A helical minibinder against an archaeal PadR domain

One target phenylalanine stood out at this site, offering the binder both a ring to lean on and a backbone to hydrogen-bond with. It belonged to an archaeal protein containing a PadR transcription regulator N-terminal domain. All structures, and the effect of every mutation, were computed rather than measured.

Target: MRGMLSFLIMWFLSKRPMYGEEIALELEKMKGNKPTPGTIYPALKHLQNNGLVTSKKDGRNIIYSLTEKGTTTSKKAFEYFCSMFEPVFKDCIKAKNLKKM

Starting binder: SNEKRKKKKKRAKELALKLAGMSLDLAIEEEELSEEEIEERFKKMRKVARKLAETLVEIIEEEEQ

A model of the two together, with the target as the first chain:
């Protein structure tokens, strides 16, 4: 559970720094339901403890971004994830095309 | 039916997120793992990816009917 949420958080942060509320909104768009503060902030803390994410006060809000280690680690994670999906999607497309023959 | 299709889509999302979590965990931990341990992680990840592929094919087939 936490690892799954952490992956998505790192993916969003790889695009730009975000406030916690922005991350929650992006997760809602992808999953169809907004995660609670009791879900998202422990995931952010876990990422911080691993040196992958850092936070900075911006007025009353906290903005999160990837560290240098976070950027490197996320690229490996994205590559591992994508490498498993590429043959999966090829098989799904092939199976659908064979039904048309 | 519609309920069966929703359940399969939910299962597919769960499998994809599980694979995403495993991918991140491997990226974090790989420096502490042996080559054998890394390959075992890939084997487990491939099993999840296969289950995901099977689920996706079933969803696609139902949409074409």
């Amino acid at each position: 559970m936490r690892g799954m949420l952490s992956f998505l958080i790192m993916w969003f942060l790889s695009k730009r720094p975000m406030y916690g509320e922005e991350i929650a909104l992006e997760l809602e768009k992808m999953k169809g339901n907004k995660p609670t503060p009791g879900t998202i902030y422990p995931a952010l803390k876990h990422l911080q403890n691993n040196g992958l994410v850092t936070s900075k006060k911006d007025g009353r809000n906290i903005i999160y971004s990837l560290t240098e280690k976070g950027t490197t680690t996320s690229k490996k994670a994205f590559e591992y994830f994508c490498s498993m999906f590429e043959p999966v999607f090829k098989d799904c497309i092939k199976a659908k095309n064979l039904k048309k023959m | 039916s519609n309920e069966k299709r929703k359940k399969k889509k939910k299962r597919a999302k769960e499998l994809a997120l599980k694979l995403a979590g495993m991918s991140l965990d491997l990226a974090i931990e790989e420096e502490e793992l042996s080559e054998e341990e890394i390959e075992e992680r890939f084997k487990k990840m491939r099993k999840v990816a296969r289950k995901l592929a099977e689920t996706l094919v079933e969803i696609i087939e139902e949409e074409e009917q």

That residue, Phe81, lay in a largely hydrophobic, helical surface, faced by the two helices of the 65-residue binder. Each mutant was made from the baseline, the best design so far. Below, mutated positions are always the binder's, and the residues they touched are the target's.

Leu52Val shortened a second-helix leucine that rested on target Phe85. The binder was predicted to bind about as before, and the baseline stood. Valine still reached the ring, which probably made the exchange tolerable.

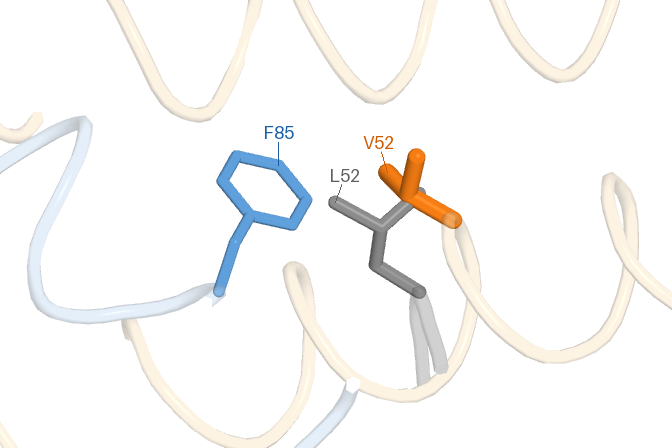
Leu52Val beside target Phe85, with the old side chain gray, the new one orange and target residues blue. Throughout, dashed lines are the polar contacts of just the one model drawn; the description keeps to bonds found in a majority of the models.

Leu24Phe + Ala53Val + Val57Phe + Glu61Ala altered both helices. Leu24 had touched target Ser6, Phe7, Met10 and Ala77; Ala53, Val88 and Cys92; Val57, Cys92; and Glu61, nothing steadily. The combination lowered predicted affinity and was dropped. Phe24 traded Ala77 for target Gly3, Leu47 and Leu52, while Val53 and Phe57 both left Cys92. The added bulk may have spoiled the fit.

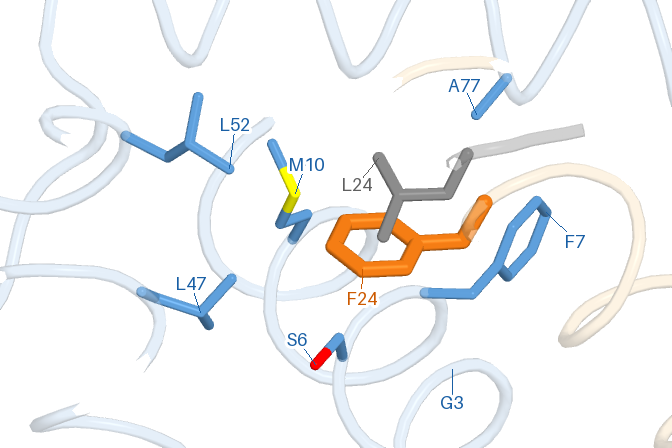
Leu24Phe among target Gly3, Ser6, Phe7, Met10, Leu47, Leu52 and Ala77.

Lys replaced Leu in the first helix with Leu17Lys, where the leucine had lain against target Met4 and Leu8. For predicted binding, this was very harmful, and it was discarded. No reliable pose emerged, plausibly because burying a charge in a greasy patch is costly.

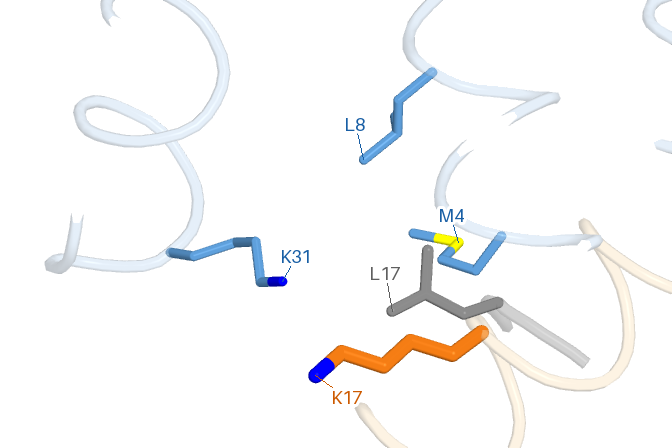
Leu17Lys near target Met4, Leu8 and Lys31.

Ser23Ile + Leu24Gln + Ile28Gln + Glu61Trp came next. Ser23 had nestled among target Ala77, Tyr80 and Phe81, hydrogen-bonding to the Phe81 backbone. Leu24 had covered the Phe7 patch, Ile28 had met target Leu52, and Glu61 had been free. Binding was expected to fall sharply, so the baseline remained. The binder could not be placed with confidence; losing the hydrogen bond and making hydrophobic contacts polar could both have contributed.

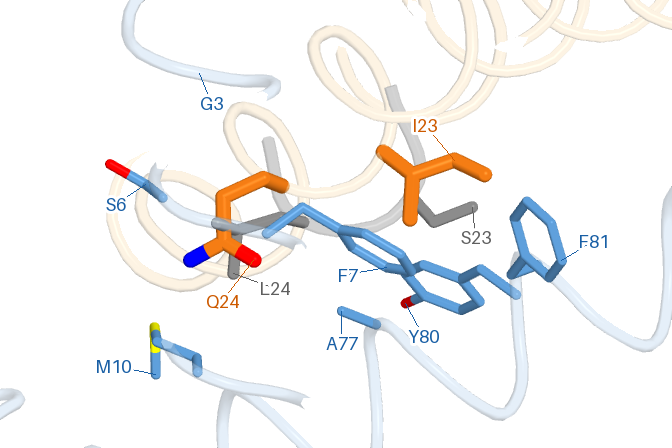
Leu24Gln and Ser23Ile with target Ser6, Phe7, Met10, Ala77, Tyr80 and Phe81.

Leu52Lys put a charge in place of the binder leucine on target Phe85. The mutant was predicted to bind about as readily as the baseline and was not adopted. Lysine kept the contact, perhaps laying its hydrocarbon stem on the ring while its tip stayed in water.

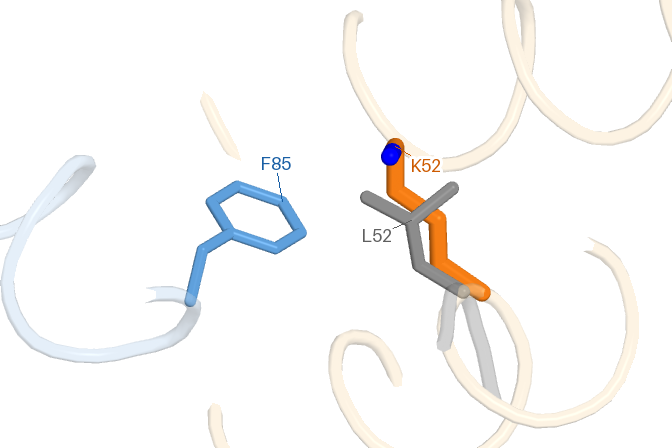
Leu52Lys beside target Phe85.

Glu14Asp + Ala16Leu + Leu17Pro + Ser23His changed the first helix. Glu14 and Ala16 had grazed target Met4 and Phe81 respectively, while Leu17 had held Met4 and Leu8, and Ser23 the Phe81 backbone. The set greatly lowered modelled affinity and was rejected. It gave no trustworthy pose. Proline disrupts helices and histidine needs more room than serine, so either could have been responsible.

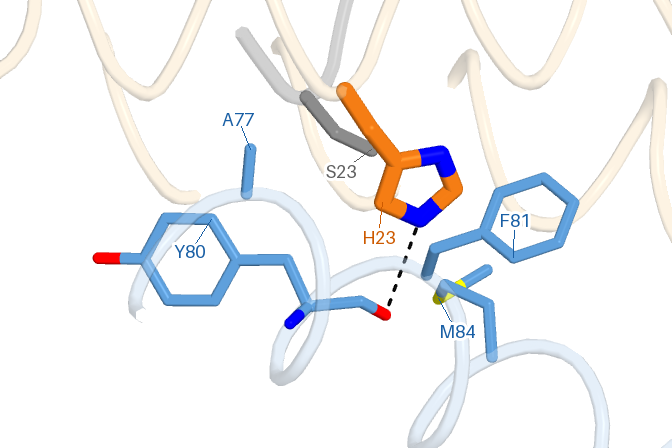
Ser23His among target Ala77, Tyr80, Phe81 and Met84.

Ser23Glu changed only the serine bonded to the backbone of target Phe81. This was severely harmful to predicted binding, and serine stayed. No dependable arrangement was found, suggesting that a long, charged side chain could not fit this niche.

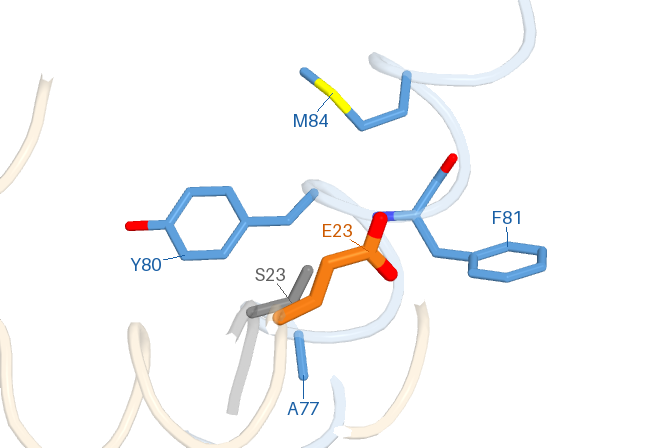
Ser23Glu among target Ala77, Tyr80, Phe81 and Met84.

Lys6Glu reversed a charge early in the first helix, at a position with no steady target contact. Binding was expected to increase greatly, and this mutant became the baseline. Glu6 had no steady partner either. Elsewhere, binder Ile28 gained target Asn50, while binder Leu19 and Arg46 eased off Met84. These shifts did not explain the gain. Possibly glutamate relieved repulsion within the lysine-rich helix, or between it and the positively charged target.

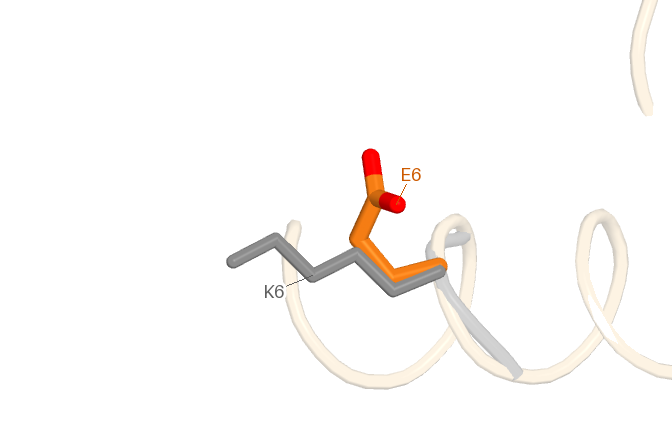
Lys6Glu, with the old binder laid onto the new pose and no target residue near enough to draw.

Ser23Asn offered a neutral amide in place of the hydroxyl bonded to target Phe81. The binder was now predicted to bind far less readily, and the mutation was dropped. Its placement was uncertain. Taken with the glutamate result, this suggested that size mattered here even without charge.

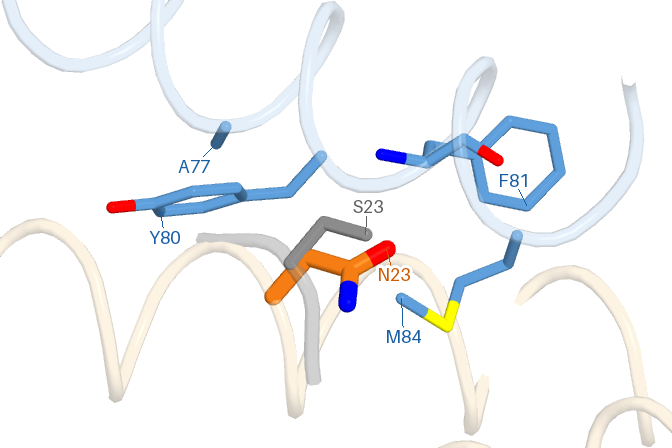
Ser23Asn among target Ala77, Tyr80, Phe81 and Met84.

In Glu14Val + Glu30Gln + Arg46Gln + Glu54Asp, the most engaged residue was Glu30, which had formed a salt bridge with target Lys76 and a hydrogen bond with Tyr80. The others had brushed Met4, Met84 and Cys92 respectively. The set lowered predicted affinity and was not kept. Gln30 retained the hydrogen bond but lost the bridge, and Asp54 sat near the like charge of target Asp91. These costs may have outweighed a new bridge from binder Arg50 to Asp91.

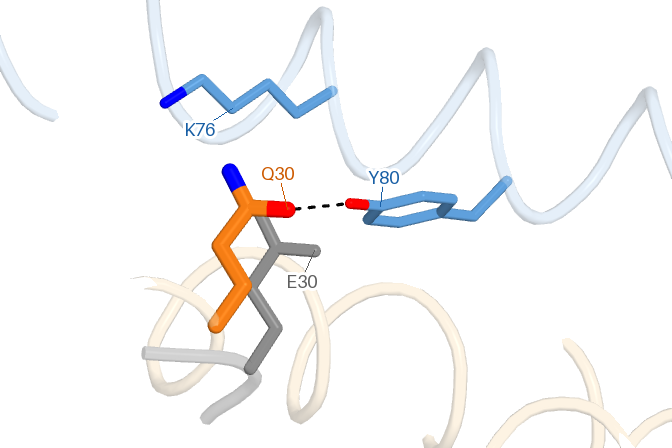
Glu30Gln with target Lys76 and Tyr80.

Leu19Val + Gly21Asn + Leu52His + Glu64Asp replaced leucines on target Phe81 and Phe85, a glycine skimming Gly3, Met4 and Phe7, and a glutamate just reaching Leu98 and Lys99. For modelled binding this was very harmful, and the baseline held. Val19 spread onto Met84 and Phe85, Asn21 pressed on Gly3 and Met4, and His52 kept Phe85, but binder Glu30 no longer lay against Lys76. The new contacts may have reflected a displaced helix.

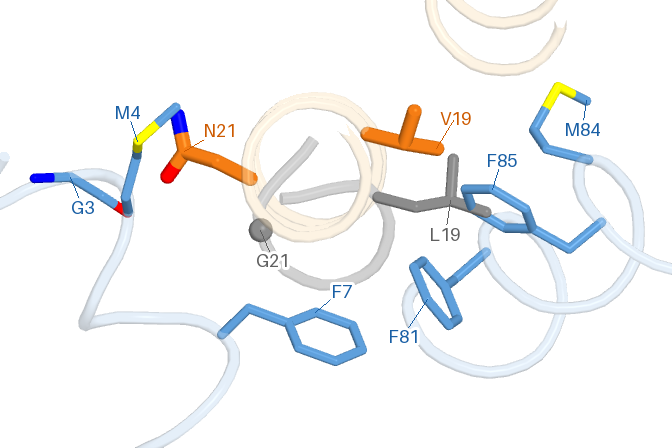
Leu19Val and Gly21Asn with target Gly3, Met4, Phe7, Phe81, Met84 and Phe85.

Lys18Glu + Ala20Gly + Glu29Asp + Ile38Val followed. Lys18 had grazed target Met4, Ala20 had sat against Phe7 and Phe81, and the others lacked steady partners. Binding was expected to stay about level, leaving the baseline unchanged. Glu18 settled onto Met4 while Gly20 only skimmed the rings, so a small gain and loss may have cancelled.

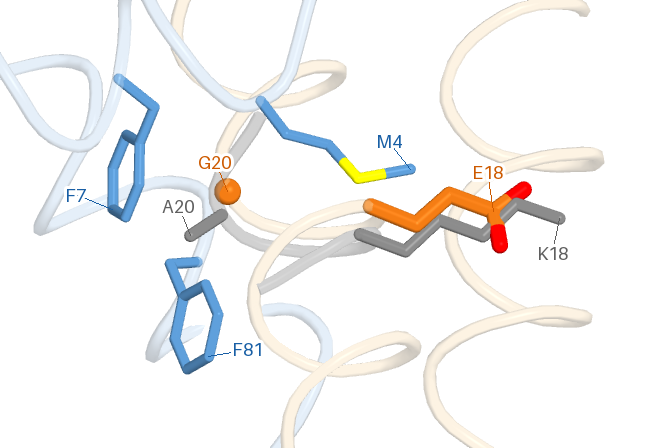
Ala20Gly and Lys18Glu with target Met4, Phe7 and Phe81.

Leu26Ile moved the branch point of a first-helix side chain lying on target Tyr80. The mutant was predicted to bind much less readily and was discarded. Ile26 still touched Tyr80, but packing was lost between binder Ile28, Glu30 and Ala53 and target Asn50, Lys76 and Cys92 respectively. Branching beside the backbone may have shifted the binder's seating.

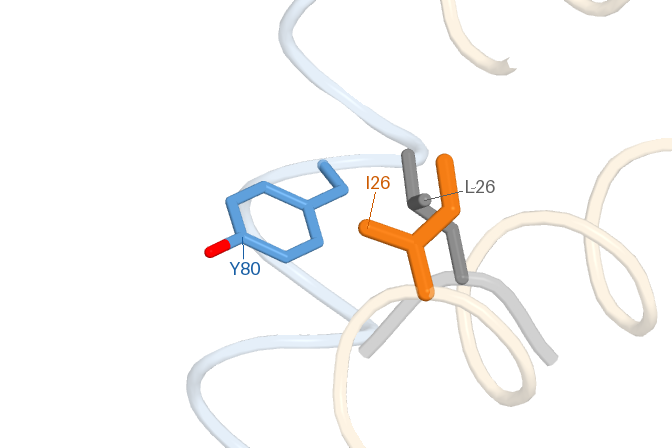
Leu26Ile beside target Tyr80.

Leu19Ala trimmed a first-helix leucine that leaned on target Phe81. It sharply lowered computed affinity, so leucine remained. Ala19 touched Phe81, Met84 and Phe85, yet binder Ser23, Ile28 and Glu30 lost packing against Ala77, Asn50 and Lys76 respectively. As in the mutant containing Val19, a smaller residue may have let the helix tilt.

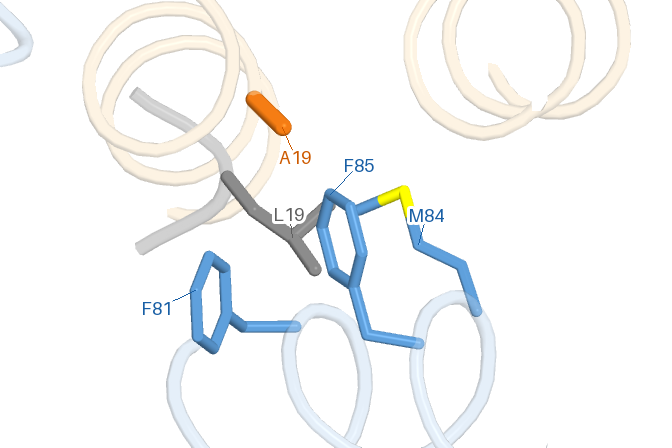
Leu19Ala with target Phe81, Met84 and Phe85.

Ala20Trp + Leu26Val + Ala27Tyr + Ala49Leu shortened the leucine on target Tyr80 and enlarged three alanines. Ala20 had faced Phe7 and Phe81; Ala27, Lys76, Ala77 and Tyr80; and Ala49, Met84. The effect on predicted binding was very harmful, and the set was rejected. No convincing complex formed, probably because large side chains crowded places where the helices approached closely.

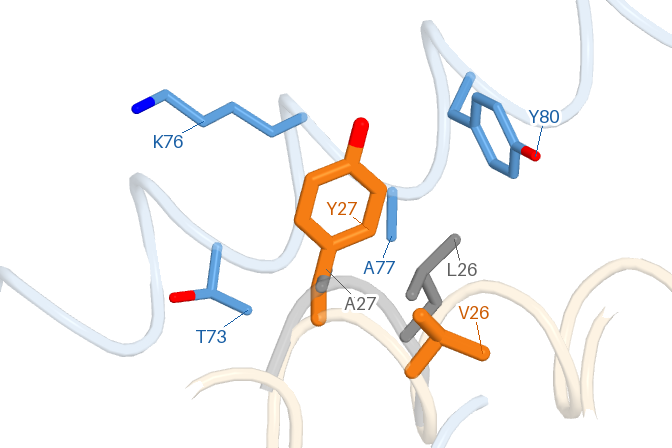
Ala27Tyr and Leu26Val with target Thr73, Lys76, Ala77 and Tyr80.

Asp25Glu + Ala49Arg + Val57Lys + Glu64Thr involved Ala49, on target Met84, and Val57, by then among Phe89, Cys92, Lys96 and Leu98. The two acids had made only glancing contacts. Binding was expected to decrease, and the baseline stayed. Glu25 hydrogen-bonded to His46 and Arg49 to the Met84 backbone, but Lys57 held no steady contact. Losing the valine's packing was a plausible cause, though it was not tested alone.

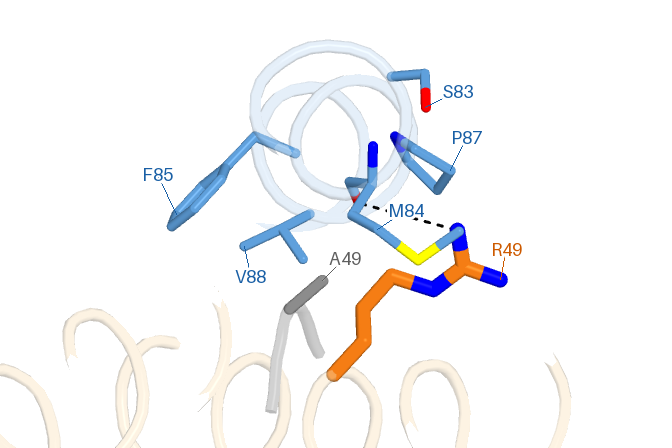
Ala49Arg with target Ser83, Met84, Phe85, Pro87 and Val88.

Lys18Phe + Asp25Asn + Leu26Val + Ala27Leu changed residues brushing target Met4 and Gly3, along with the leucine and alanine against Tyr80. The binder was predicted to bind far less readily, and the set was dropped. Val26 and Leu27 kept their partners, but binder Ala20 left Phe81 and Ser23 lost its hydrogen bond. Leu27 may have wedged the helices apart, or Val26, branched like isoleucine, may have shifted them.

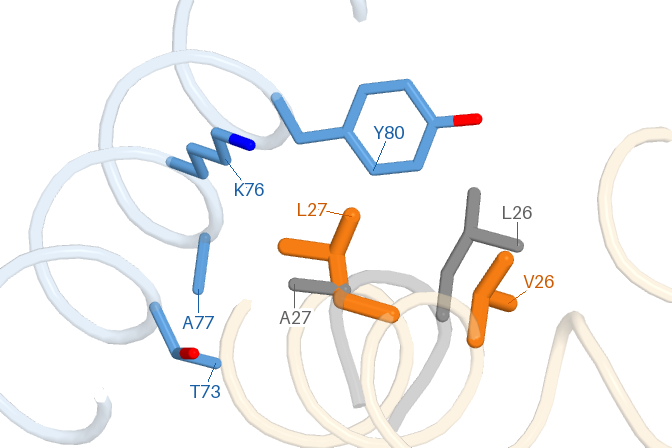
Ala27Leu and Leu26Val with target Thr73, Lys76, Ala77 and Tyr80.

In Lys13Leu + Lys18Glu + Ala20Gly + Glu64Met, Lys13 had lacked a steady partner, Lys18 had grazed target Met4, Ala20 had met Phe7 and Phe81, and Glu64 had skimmed Leu98 and Lys99. The set raised predicted affinity and became the baseline. Leu13 reached target Met30 and Glu18 rested on Met4, while Gly20 and Met64 made only light contact. Since Lys18Glu and Ala20Gly had appeared in a neutral mutant, the new hydrophobic contact at Met30 was a likely contributor, although no mutant isolated it.

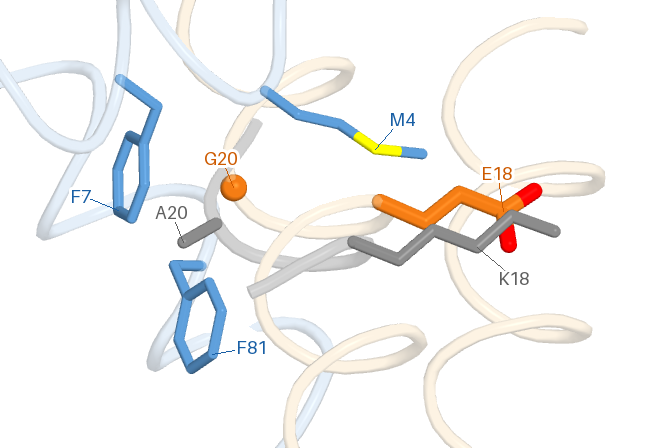
Ala20Gly and Lys18Glu beside target Met4, Phe7 and Phe81.

Leu52Val, on this baseline, again shortened the binder leucine against target Phe85. Here it was harmful to predicted binding and was not kept. Val52 held Phe85, and binder Leu19 and Ala49 joined it there, but binder Arg50 lost Val88, and Ala53 lost Phe89 and Cys92. A once neutral mutation apparently depended on how the rest of the binder sat.

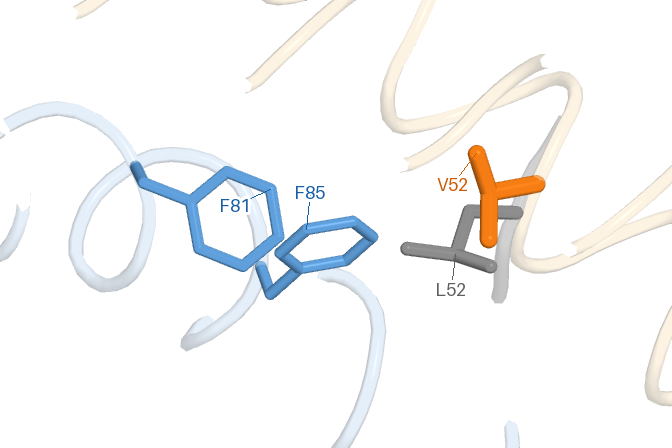
Leu52Val with target Phe81 and Phe85.

The best design carried Lys6Glu + Lys13Leu + Lys18Glu + Ala20Gly + Glu64Met. It had a confidently modelled interface and was predicted to bind far better than the start.

Final binder: SNEKREKKKKRALELALELGGMSLDLAIEEEELSEEEIEERFKKMRKVARKLAETLVEIIEEEMQ

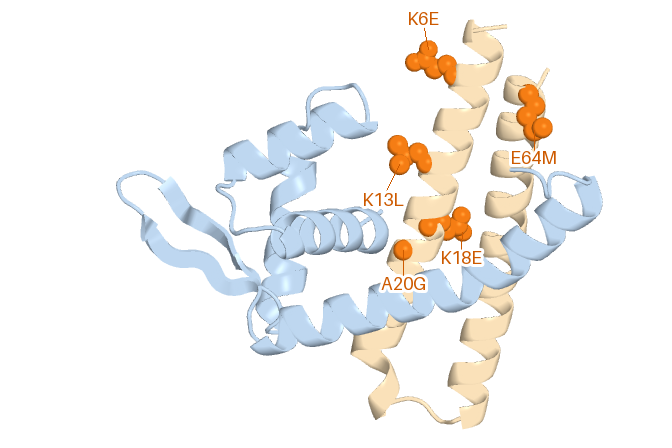
The final complex, with the target pale blue, the binder pale orange and side chains that differ from the start as orange spheres.

Overall, the predictions favored a first helix with serine at 23, bonded to the backbone of target Phe81, and leucines around it: 17 on Met4 and Leu8, 19 on Phe81, and 26 on Tyr80. Combined mutations suggested, less firmly, leucine at 24 on the Phe7 patch, small residues at 20 and 27, glutamate at 30 for target Lys76, and a hydrophobic residue at 13 for Met30. Away from the interface, glutamate was strongly preferred to lysine at 6.

On the second helix, the predictions favored compact nonpolar residues at 49, 53 and 57 along the target stretch from Met84 to Lys96, again judging from combined mutations, with leucine the safest choice at 52. They argued against enlarging binder Ser23, putting a charge at 17, shrinking Leu19, branching position 26 next to the backbone, or filling the close approaches with bulky rings.